# Designing a minibinder for a Paenibacillus protein tyrosine phosphatase

The target is a protein tyrosine phosphatase from Paenibacillus.

Target sequence: MTIGRKDTLITSRSAAQQRMVPMQGVSNCRDLGGYTGKDGRLVKWGMLYRSAELSELSEQDIKQLHAIGIRTICDLRDRDEISAMPTPALSAVTNINIPLIPADNGPVVRQAYDLGDTNKRAHLDRFGPPDQLLVHLNQAMIQSTQALQAIFKLLLQDHSTPFLFHCTAGKDRTGLIAALILMALGVSKETIMQDYLLTNQYLDTAKIAAKSRSTMQAQADVPEEIMQDIMKAVMEARPEYLNAALDQMLEQYEDIEHYLTQAIGLSAEEIVKLQNKLLS

Starting binder: MAYAIKGLKSLLEDFKDDPDVTEKDKKALFQLVVELFKLIIFSGYEPDDDEKEAIAEILRALTDILRKKSK

Backbone model:
Amino acid sequence: MTIGRKDTLITSRSAAQQRMVPMQGVSNCRDLGGYTGKDGRLVKWGMLYRSAELSELSEQDIKQLHAIGIRTICDLRDRDEISAMPTPALSAVTNINIPLIPADNGPVVRQAYDLGDTNKRAHLDRFGPPDQLLVHLNQAMIQSTQALQAIFKLLLQDHSTPFLFHCTAGKDRTGLIAALILMALGVSKETIMQDYLLTNQYLDTAKIAAKSRSTMQAQADVPEEIMQDIMKAVMEARPEYLNAALDQMLEQYEDIEHYLTQAIGLSAEEIVKLQNKLLS
Amino acid sequence: MAYAIKGLKSLLEDFKDDPDVTEKDKKALFQLVVELFKLIIFSGYEPDDDEKEAIAEILRALTDILRKKSK
């Protein structure tokens, strides 16, 4: 175990024990460390975090974030989401809002629900498999190159880490950002997908269902199991969502390095700086 | 959004009273409600009081439909 400098050799515990960040008022919170990246180097623990929204941070949660030493919170939500669920002010933490979903997402949203037909069965048949919204939103997010550049530039700033990024559920916007950062660090697509799907273990669907019932005037006598089934389906991370974005990126740019340089506008030196910052 | 909520309510009410509802119909209607919830949650839309009542009626109709014996 021992070498010339004892504090430079750290025997890690189980990855599952280090990854989950237990929080009282925050869902889906985890450390992205420990994944194998470029040249076999590991993503550093304690540097990159992802989570759901932070509006219900408890006193213990705030102590946890300060103990971790979080320096930067990157909030990927739009203005209305922040107004509805504001993050409390945290001393010594820089909170920056960089909305990831394009301001003009109206066409994608409107296509889902034009129900003006008089023939109910023809209407149902016309919709086909209904799971296209999140596929299209992921594809749209890969095109938000100004926001993505801002996120990577923020991550590259001196003293920006430990860096926490989040959206509302910590699933789609957050999952894409996690995937792009990990790909820039040379983490395999298979490992990235495994991390993406951990959302399905970390989201508390019973709590989300209860919150949605309160928000949506849940005075209907709806069985709790049906509400939980709906919310599980709403919140489920599926490989086709993330793959829709990554496949489009790879088709257009061939690899992550070309995407970062040609679409996002990072220099090769900035990519190496990011790797040296976040790989051990 | 108001238009989508009203349309889905009307559709579910039509199927609520339909004696010929199939398992395919139930799956499609369930998924339409899921897509409405995705739309509301991920766009940050805040339903007004009339829309909240319409959503409650959508959920009640879906519950009744899912509990029907299929043909």
């Amino acid at each position: 175990m021992t070498i010339g400098r004892k504090d430079t050799l750290i025997t890690s515990r189980s990855a599952a024990q280090q990854r989950m960040v237990p929080m009282q008022g925050v869902s889906n919170c985890r450390d992205l460390g420990g994944y194998t990246g470029k040249d076999g180097r590991l993503v550093k623990w304690g540097m990159l975090y992802r989570s759901a929204e932070l509006s219900e941070l408890s006193e213990q949660d705030i102590k946890q974030l300060h103990a971790i030493g979080i320096r930067t919170i990157c909030d990927l939500r739009d203005r209305d989401e922040i107004s509805a669920m504001p993050t409390p002010a945290l001393s010594a933490v820089t909170n920056i809002n960089i909305p990831l979903i394009p301001a003009d997402n109206g066409p994608v949203v409107r296509q889902a629900y034009d129900l003006g037909d008089t023939n109910k069965r023809a209407h149902l048949d016309r919709f086909g498999p209904p799971d296209q919204l999140l596929v299209h939103l992921n594809q749209a997010m890969i095109q938000s190159t100004q926001a993505l550049q801002a996120i990577f530039k923020l991550l590259l700033q001196d003293h920006s880490t430990p860096f926490l990024f989040h959206c509302t559920a910590g699933k789609d916007r957050t999952g894409l950002i996690a995937a792009l950062i990990l790909m820039a660090l040379g983490v395999s697509k298979e490992t990235i997908m495994q991390d993406y799907l951990l959302t399905n273990q970390y989201l508390d669907t019973a709590k989300i269902a209860a919150k949605s019932r309160s928000t949506m005037q849940a005075q209907a006598d709806v069985p709790e199991e049906i509400m939980q089934d709906i919310m599980k389906a709403v919140m489920e991370a599926r490989p086709e969502y993330l793959n829709a974005a990554l496949d489009q990126m790879l088709e257009q740019y061939e690899d992550i390095e070309h995407y970062l340089t040609q679409a996002i506008g990072l220099s090769a030196e900035e990519i190496v700086k990011l790797q040296n910052k976040l790989l051990s | 959004m108001a238009y989508a909520i009203k349309g889905l309510k009307s559709l579910l009410e039509d199927f609520k009273d339909d004696p010929d509802v199939t398992e395919k119909d139930k799956k499609a209607l369930f998924q339409l409600v899921v897509e409405l919830f995705k739309l509301i949650i991920f766009s940050g839309y805040e339903p007004d009081d009339d829309e909240k009542e319409a959503i409650a009626e959508i959920l009640r109709a879906l519950t009744d439909i899912l509990r029907k014996k299929s043909k």

Every structure and binding outcome here comes from a model, and none has been measured.

## Along the three helices

The first step is Q31Y, and predicted recognition of the target stays intact. Gln31, in the binder's second helix, rests against the target's Pro130. Tyrosine keeps that contact and reaches the target's Arg238 with a hydrogen bond. The extra reach brings no clear benefit, so Gln31 stays.

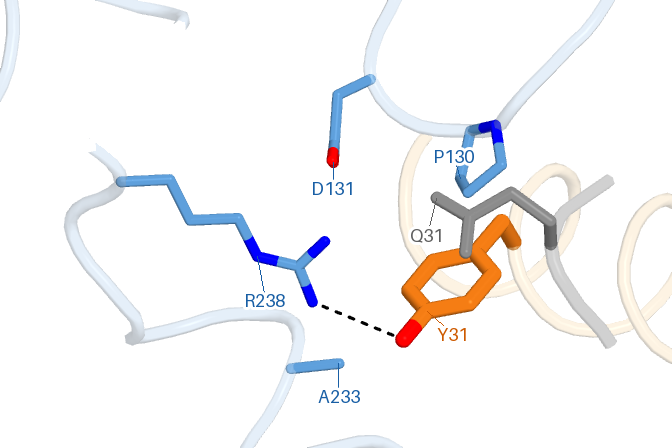
Q31Y near the target's Pro130 and Arg238, with the old side chain in gray, the new one in orange and target residues in blue. The close-ups each come from a single predicted structure, whose polar contacts are dashed; a bond that most other predictions lack is treated as absent in the text.

Next door, L32I leaves predicted affinity about unchanged. The binder's Leu32 touches the target's Leu124 and makes a backbone hydrogen bond with Tyr113. Isoleucine holds on to Leu124 and adds Phe127 but loses the bond, apparently an even trade. Leucine is kept.

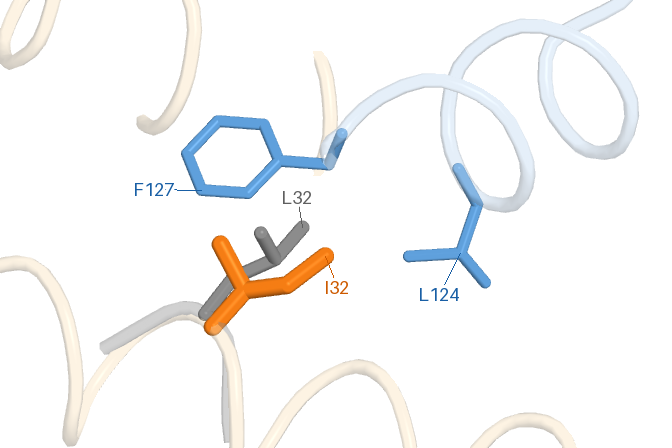
L32I beside the target's Leu124 and Phe127.

Honestly, the K52E mutant looks like a wash in the model. Lys52, in the binder's third helix, only grazes the target's Thr215, Met216 and Gln217, and glutamate is just as loosely engaged. With so little contact, the sign of the charge seems to matter little. The substitution is set aside.

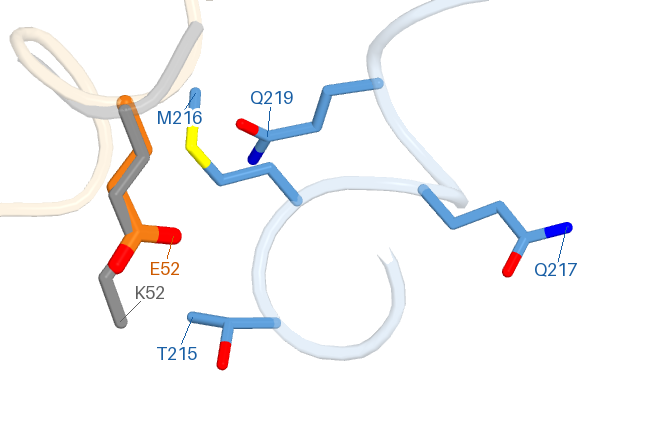
K52E near the target's Thr215, Met216, Gln217 and Gln219.

In the A4E variant, predicted recognition is better. Ala4, in the binder's first helix, lies against the target's Tyr113. Glutamate preserves that contact and extends to the target's Arg110, forming a salt bridge that probably explains the gain. The binder's Tyr3 also picks up a hydrogen bond to the target's Asp114, although its Lys38 loses a salt bridge to Asp131. This becomes the best design so far.

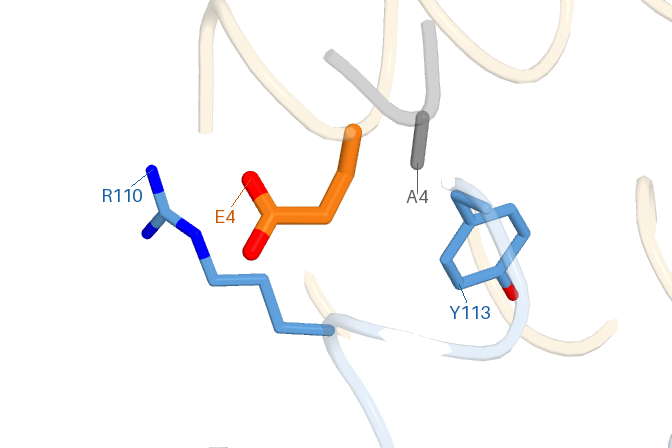
A4E with the target's Arg110 and Tyr113.

After L39M, computed affinity holds steady. Leu39, in the binder's second helix, sits against the target's Val109, and the more flexible methionine touches both Val109 and Tyr113. Either hydrophobic side chain appears to serve, and Leu39 remains.

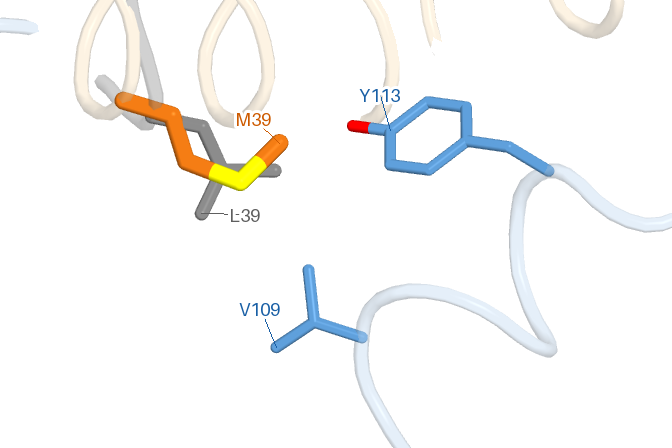
L39M next to the target's Val109 and Tyr113.

## The first loop and the helix faces

D18Y looks like a step backward in the prediction. Asp18, in the loop after the binder's first helix, forms salt bridges with the target's Lys120 and Arg121. Tyrosine has no negative charge to offer and only brushes them. The binder's Asp20 gains a bridge to Arg121, but that seems too little to compensate, so Asp18 stays.

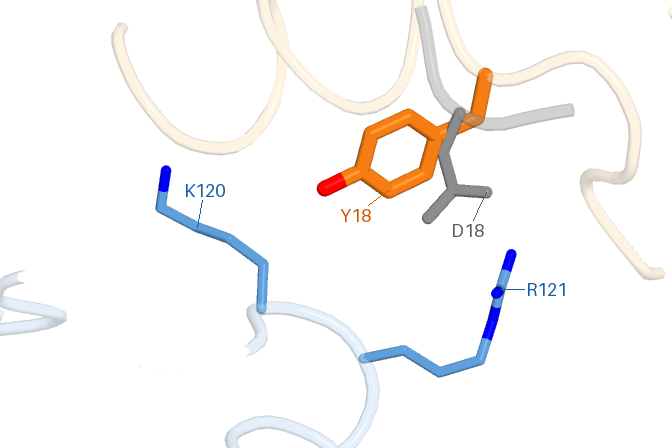
D18Y facing the target's Lys120 and Arg121.

In the L11F+E35K+F42T variant, modelled recognition is poorer. In the binder's first helix, Phe11 spreads beyond leucine's contact with the target's Leu115 to Lys120, His123 and Leu124. In the second, Lys35 meets the target's Asp131, where glutamate lay along Leu133. Thr42 gives up phenylalanine's contacts with the target's Thr168, Ala169 and Val234, and its backbone hydrogen bond moves from Thr168 to Arg173.

Lost packing at positions 35 and 42 is a plausible cost, but the blame cannot be pinned on any one substitution. None is carried forward.

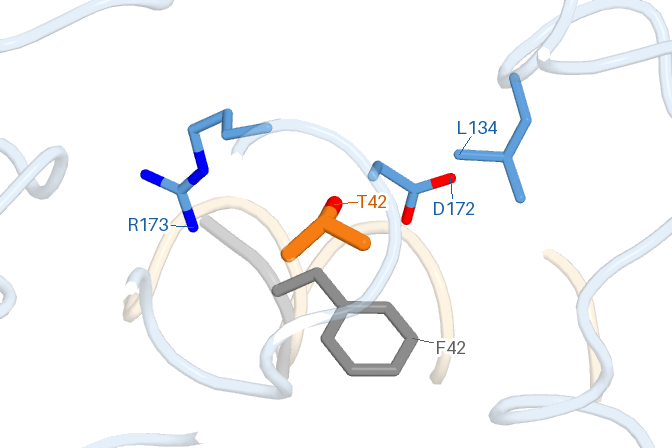
F42T near the target's Leu134, Asp172 and Arg173, with the old binder laid onto the new pose.

Predicted affinity falls after A56L. Ala56, in the binder's third helix, hardly reaches the target's Gln219, while leucine settles against it. Farther away, the salt bridge from the binder's Glu4 to the target's Arg110 disappears. The local contacts do not explain the decline, and alanine is retained.

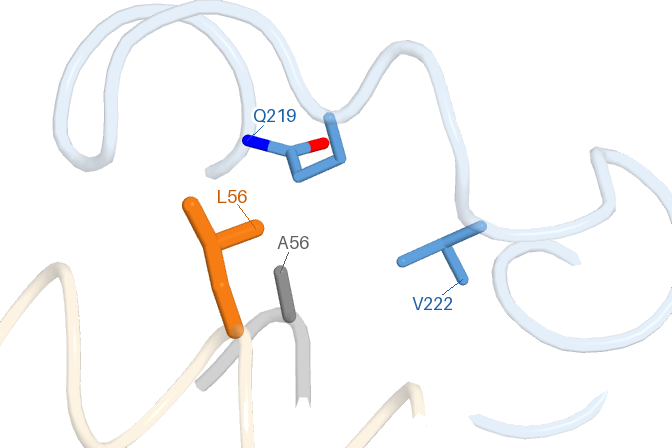
A56L beside the target's Gln219 and Val222.

## Around the center of helix 2

The A28M+K38Y+L66F mutant looks like an improvement in the model. The binder's Met28 keeps alanine's contact with the target's Leu124 and touches Pro130 in place of Gly128. Lys38 had been against the target's Val234, close to the like charge of Lys171. Tyr38 removes that pairing, nestles among Leu133, Leu134, Leu137 and Val234, and hydrogen-bonds to Asp172. In the third helix, Leu66 only skimmed the target's Ile226, and Phe66 makes no lasting contact.

A ring with a hydroxyl tip suits a hydrophobic patch bordered by an acid, so Tyr38 is an appealing explanation, but it is not tested alone. All three substitutions enter the best design so far.

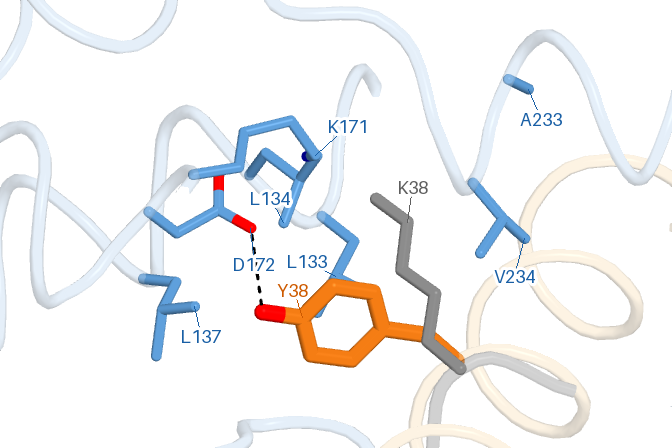
K38Y among the target's Leu133, Leu134, Leu137, Lys171, Asp172 and Val234.

With L39K, predicted recognition is preserved. In this design the binder's Leu39 touches the target's Pro107, while lysine leans on Val109. Its long carbon stem may stand in for a hydrophobic side chain. As with methionine, there is no clear gain, so leucine stays.

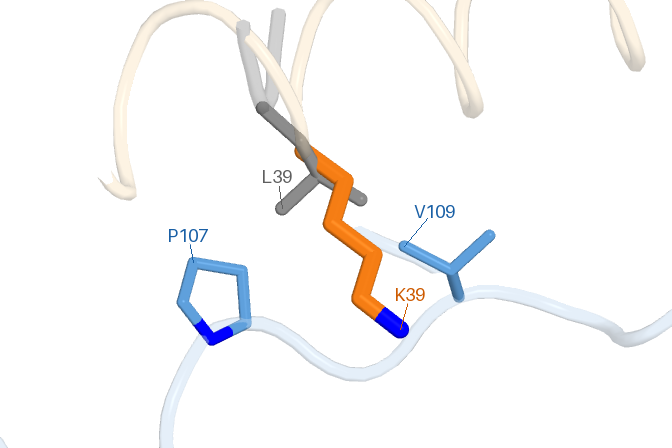
L39K near the target's Pro107 and Val109.

Computed affinity drops sharply after E35S. The binder's Glu35 lies along the target's Val109 and Leu133 and hydrogen-bonds to the backbone of Val109. Serine makes only glancing contacts, and the binder shifts on the target, losing the salt bridge from its Asp18 to the target's Arg121. Glutamate's length and polar tip may both help seat the helix, and it is kept.

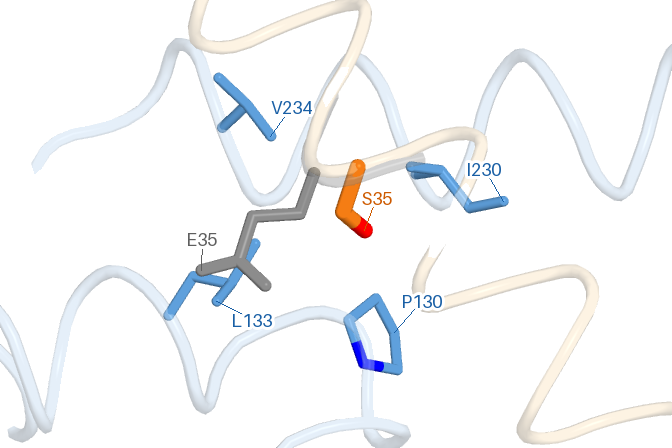
E35S near the target's Pro130, Leu133, Ile230 and Val234, with the old binder laid onto the new pose.

Honestly, M28L+Y38M+L39Y looks like a setback in the prediction. The binder's Leu28 retains the target's Leu124 but lets go of Pro130. Met38 still touches the target's Leu133, Leu134 and Val234, but loses Leu137 and the hydrogen bond to Asp172. Tyr39 adds the target's Val109 to the existing Pro107 contact, while the binder's Glu35 loses its hold on Val109.

The result fits a useful role for Tyr38, though the other substitutions could contribute. The set is dropped.

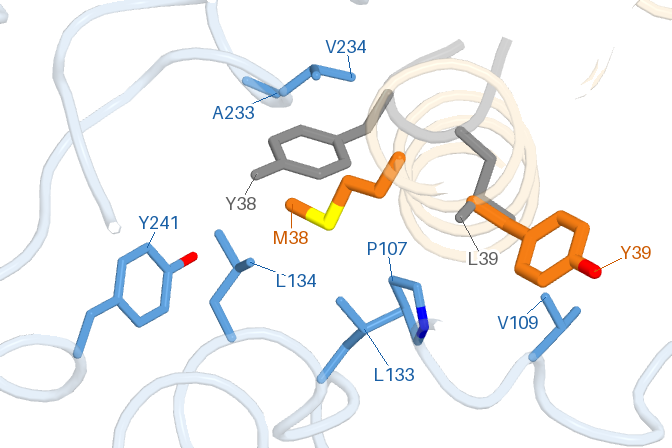
Y38M and L39Y with the target's Pro107, Val109, Leu133, Leu134 and Val234.

## Helix 3, the first loop and helix 2

In the K52Q variant, modelled recognition is better. The binder's Lys52 now rests against the target's Thr215, and glutamine forms a hydrogen bond to that residue's backbone. A neutral amide can donate to a backbone carbonyl, which the glutamate tried earlier normally cannot, and it may fit here better than lysine's longer, charged chain. Gln52 joins the best design so far.

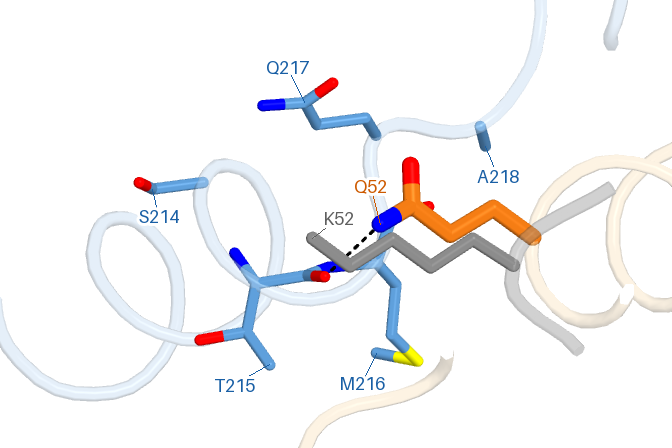
K52Q alongside the target's Ser214 to Ala218, including Thr215.

Predicted affinity after D18S+D20W+L29R is greatly reduced. Beforehand, the binder's Asp18 forms a salt bridge with the target's Arg121, Asp20 makes a backbone hydrogen bond with the same arginine, and Leu29 touches the target's Leu124. None of the replacements keeps a stable contact, and the binder's Glu4 also loses the target's Arg110 and Tyr113.

Removing two acids and adding an arginine probably suits this basic patch poorly, though the individual effects cannot be separated. All three are discarded.

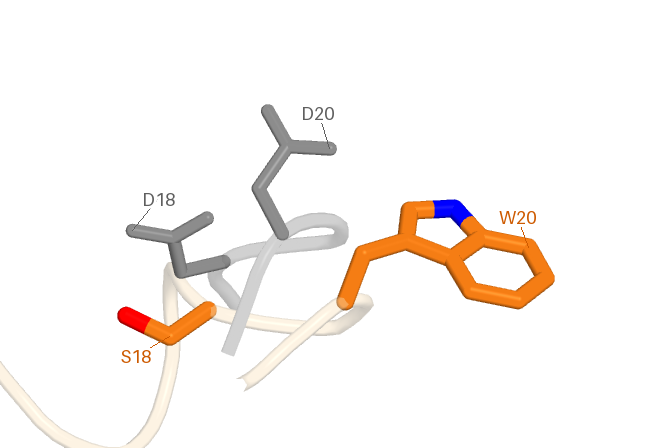
D18S and D20W, with the old binder laid onto the new pose and no target residue close enough to be drawn.

M28Y comes out of the model as a step backward. The binder's Met28 touches the target's Leu124 and Gly128. Tyrosine contacts Leu124, Pro129 and Pro130 and hydrogen-bonds to the backbone of Gly128, which sounds like a richer interface. However, the binder's Gln31 loses the target's Pro129, and its Glu4 loses Tyr113. The rigid ring may disturb the wider fit, but the contacts leave the cause uncertain. Met28 stays.

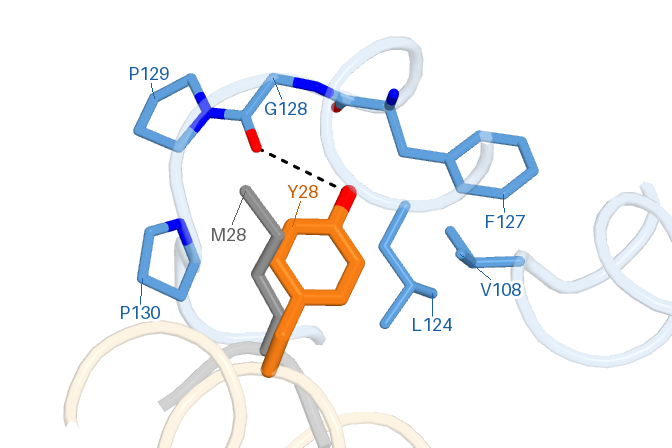
M28Y by the target's Leu124, Gly128, Pro129 and Pro130.

In the E35A variant, predicted recognition is far poorer. The binder's Glu35 lies against the target's Val108, Val109 and Leu133, and with alanine the model cannot place the binder reliably. Together with the serine result, this suggests that a short side chain cannot span this part of the target. Glu35 is retained.

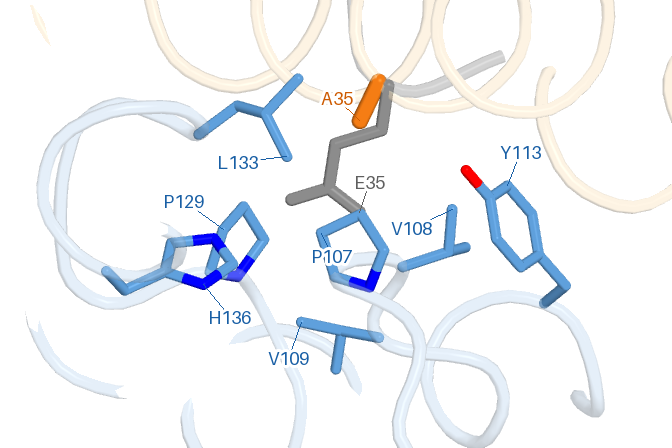
E35A near the target's Val108, Val109 and Leu133, with the variant laid onto the earlier design's pose.

## What the predictions favor

The best design overall carries A4E+A28M+K38Y+K52Q+L66F. It is predicted to bind far better than the starting binder, and its modelled interface is confident.

Final binder: MAYEIKGLKSLLEDFKDDPDVTEKDKKMLFQLVVELFYLIIFSGYEPDDDEQEAIAEILRALTDIFRKKSK

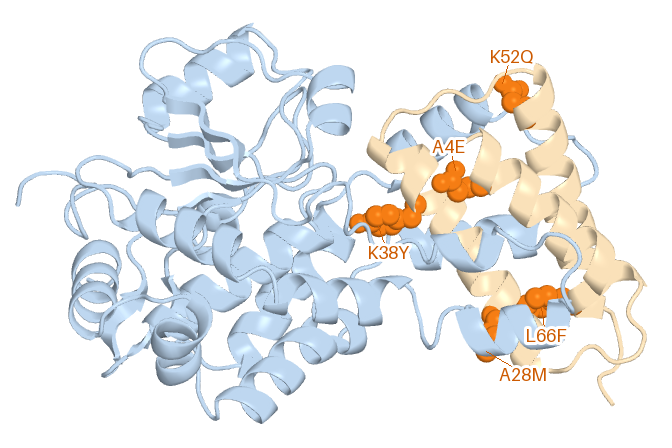
The whole final complex, with the target in pale blue, the binder in pale orange and side chains that differ from the start as orange spheres.

The predictions favor a largely hydrophobic second helix at the center of the interface. The binder's Phe30, Val34, Phe37, Ile41 and Phe42 cover a target surface that includes Met216, Ile230, Met231 and Val234, although most of these binder residues were never varied. Position 35 has the clearest requirement: glutamate, reaching the target's Val109 and Leu133. Tyr38, bonded to the target's Asp172, and Met28, against its Leu124, belong to the best combination, and the single substitution at position 28 favors methionine over tyrosine.

Around that center, the model favors acids facing the target's basic residues, with the binder's Glu4 at Arg110 and its Asp18 at Arg121. It also prefers glutamine at position 52 for the backbone of the target's Thr215. Binder positions 31, 32 and 39 tolerate the single substitutions tried.

The predictions argue against shortening Glu35, stripping acids from the first loop, or enlarging Ala56 to leucine. Bulk that merely adds contacts is no dependable gain, and the model favors side chains that match their target partners while leaving the rest of the binder seated.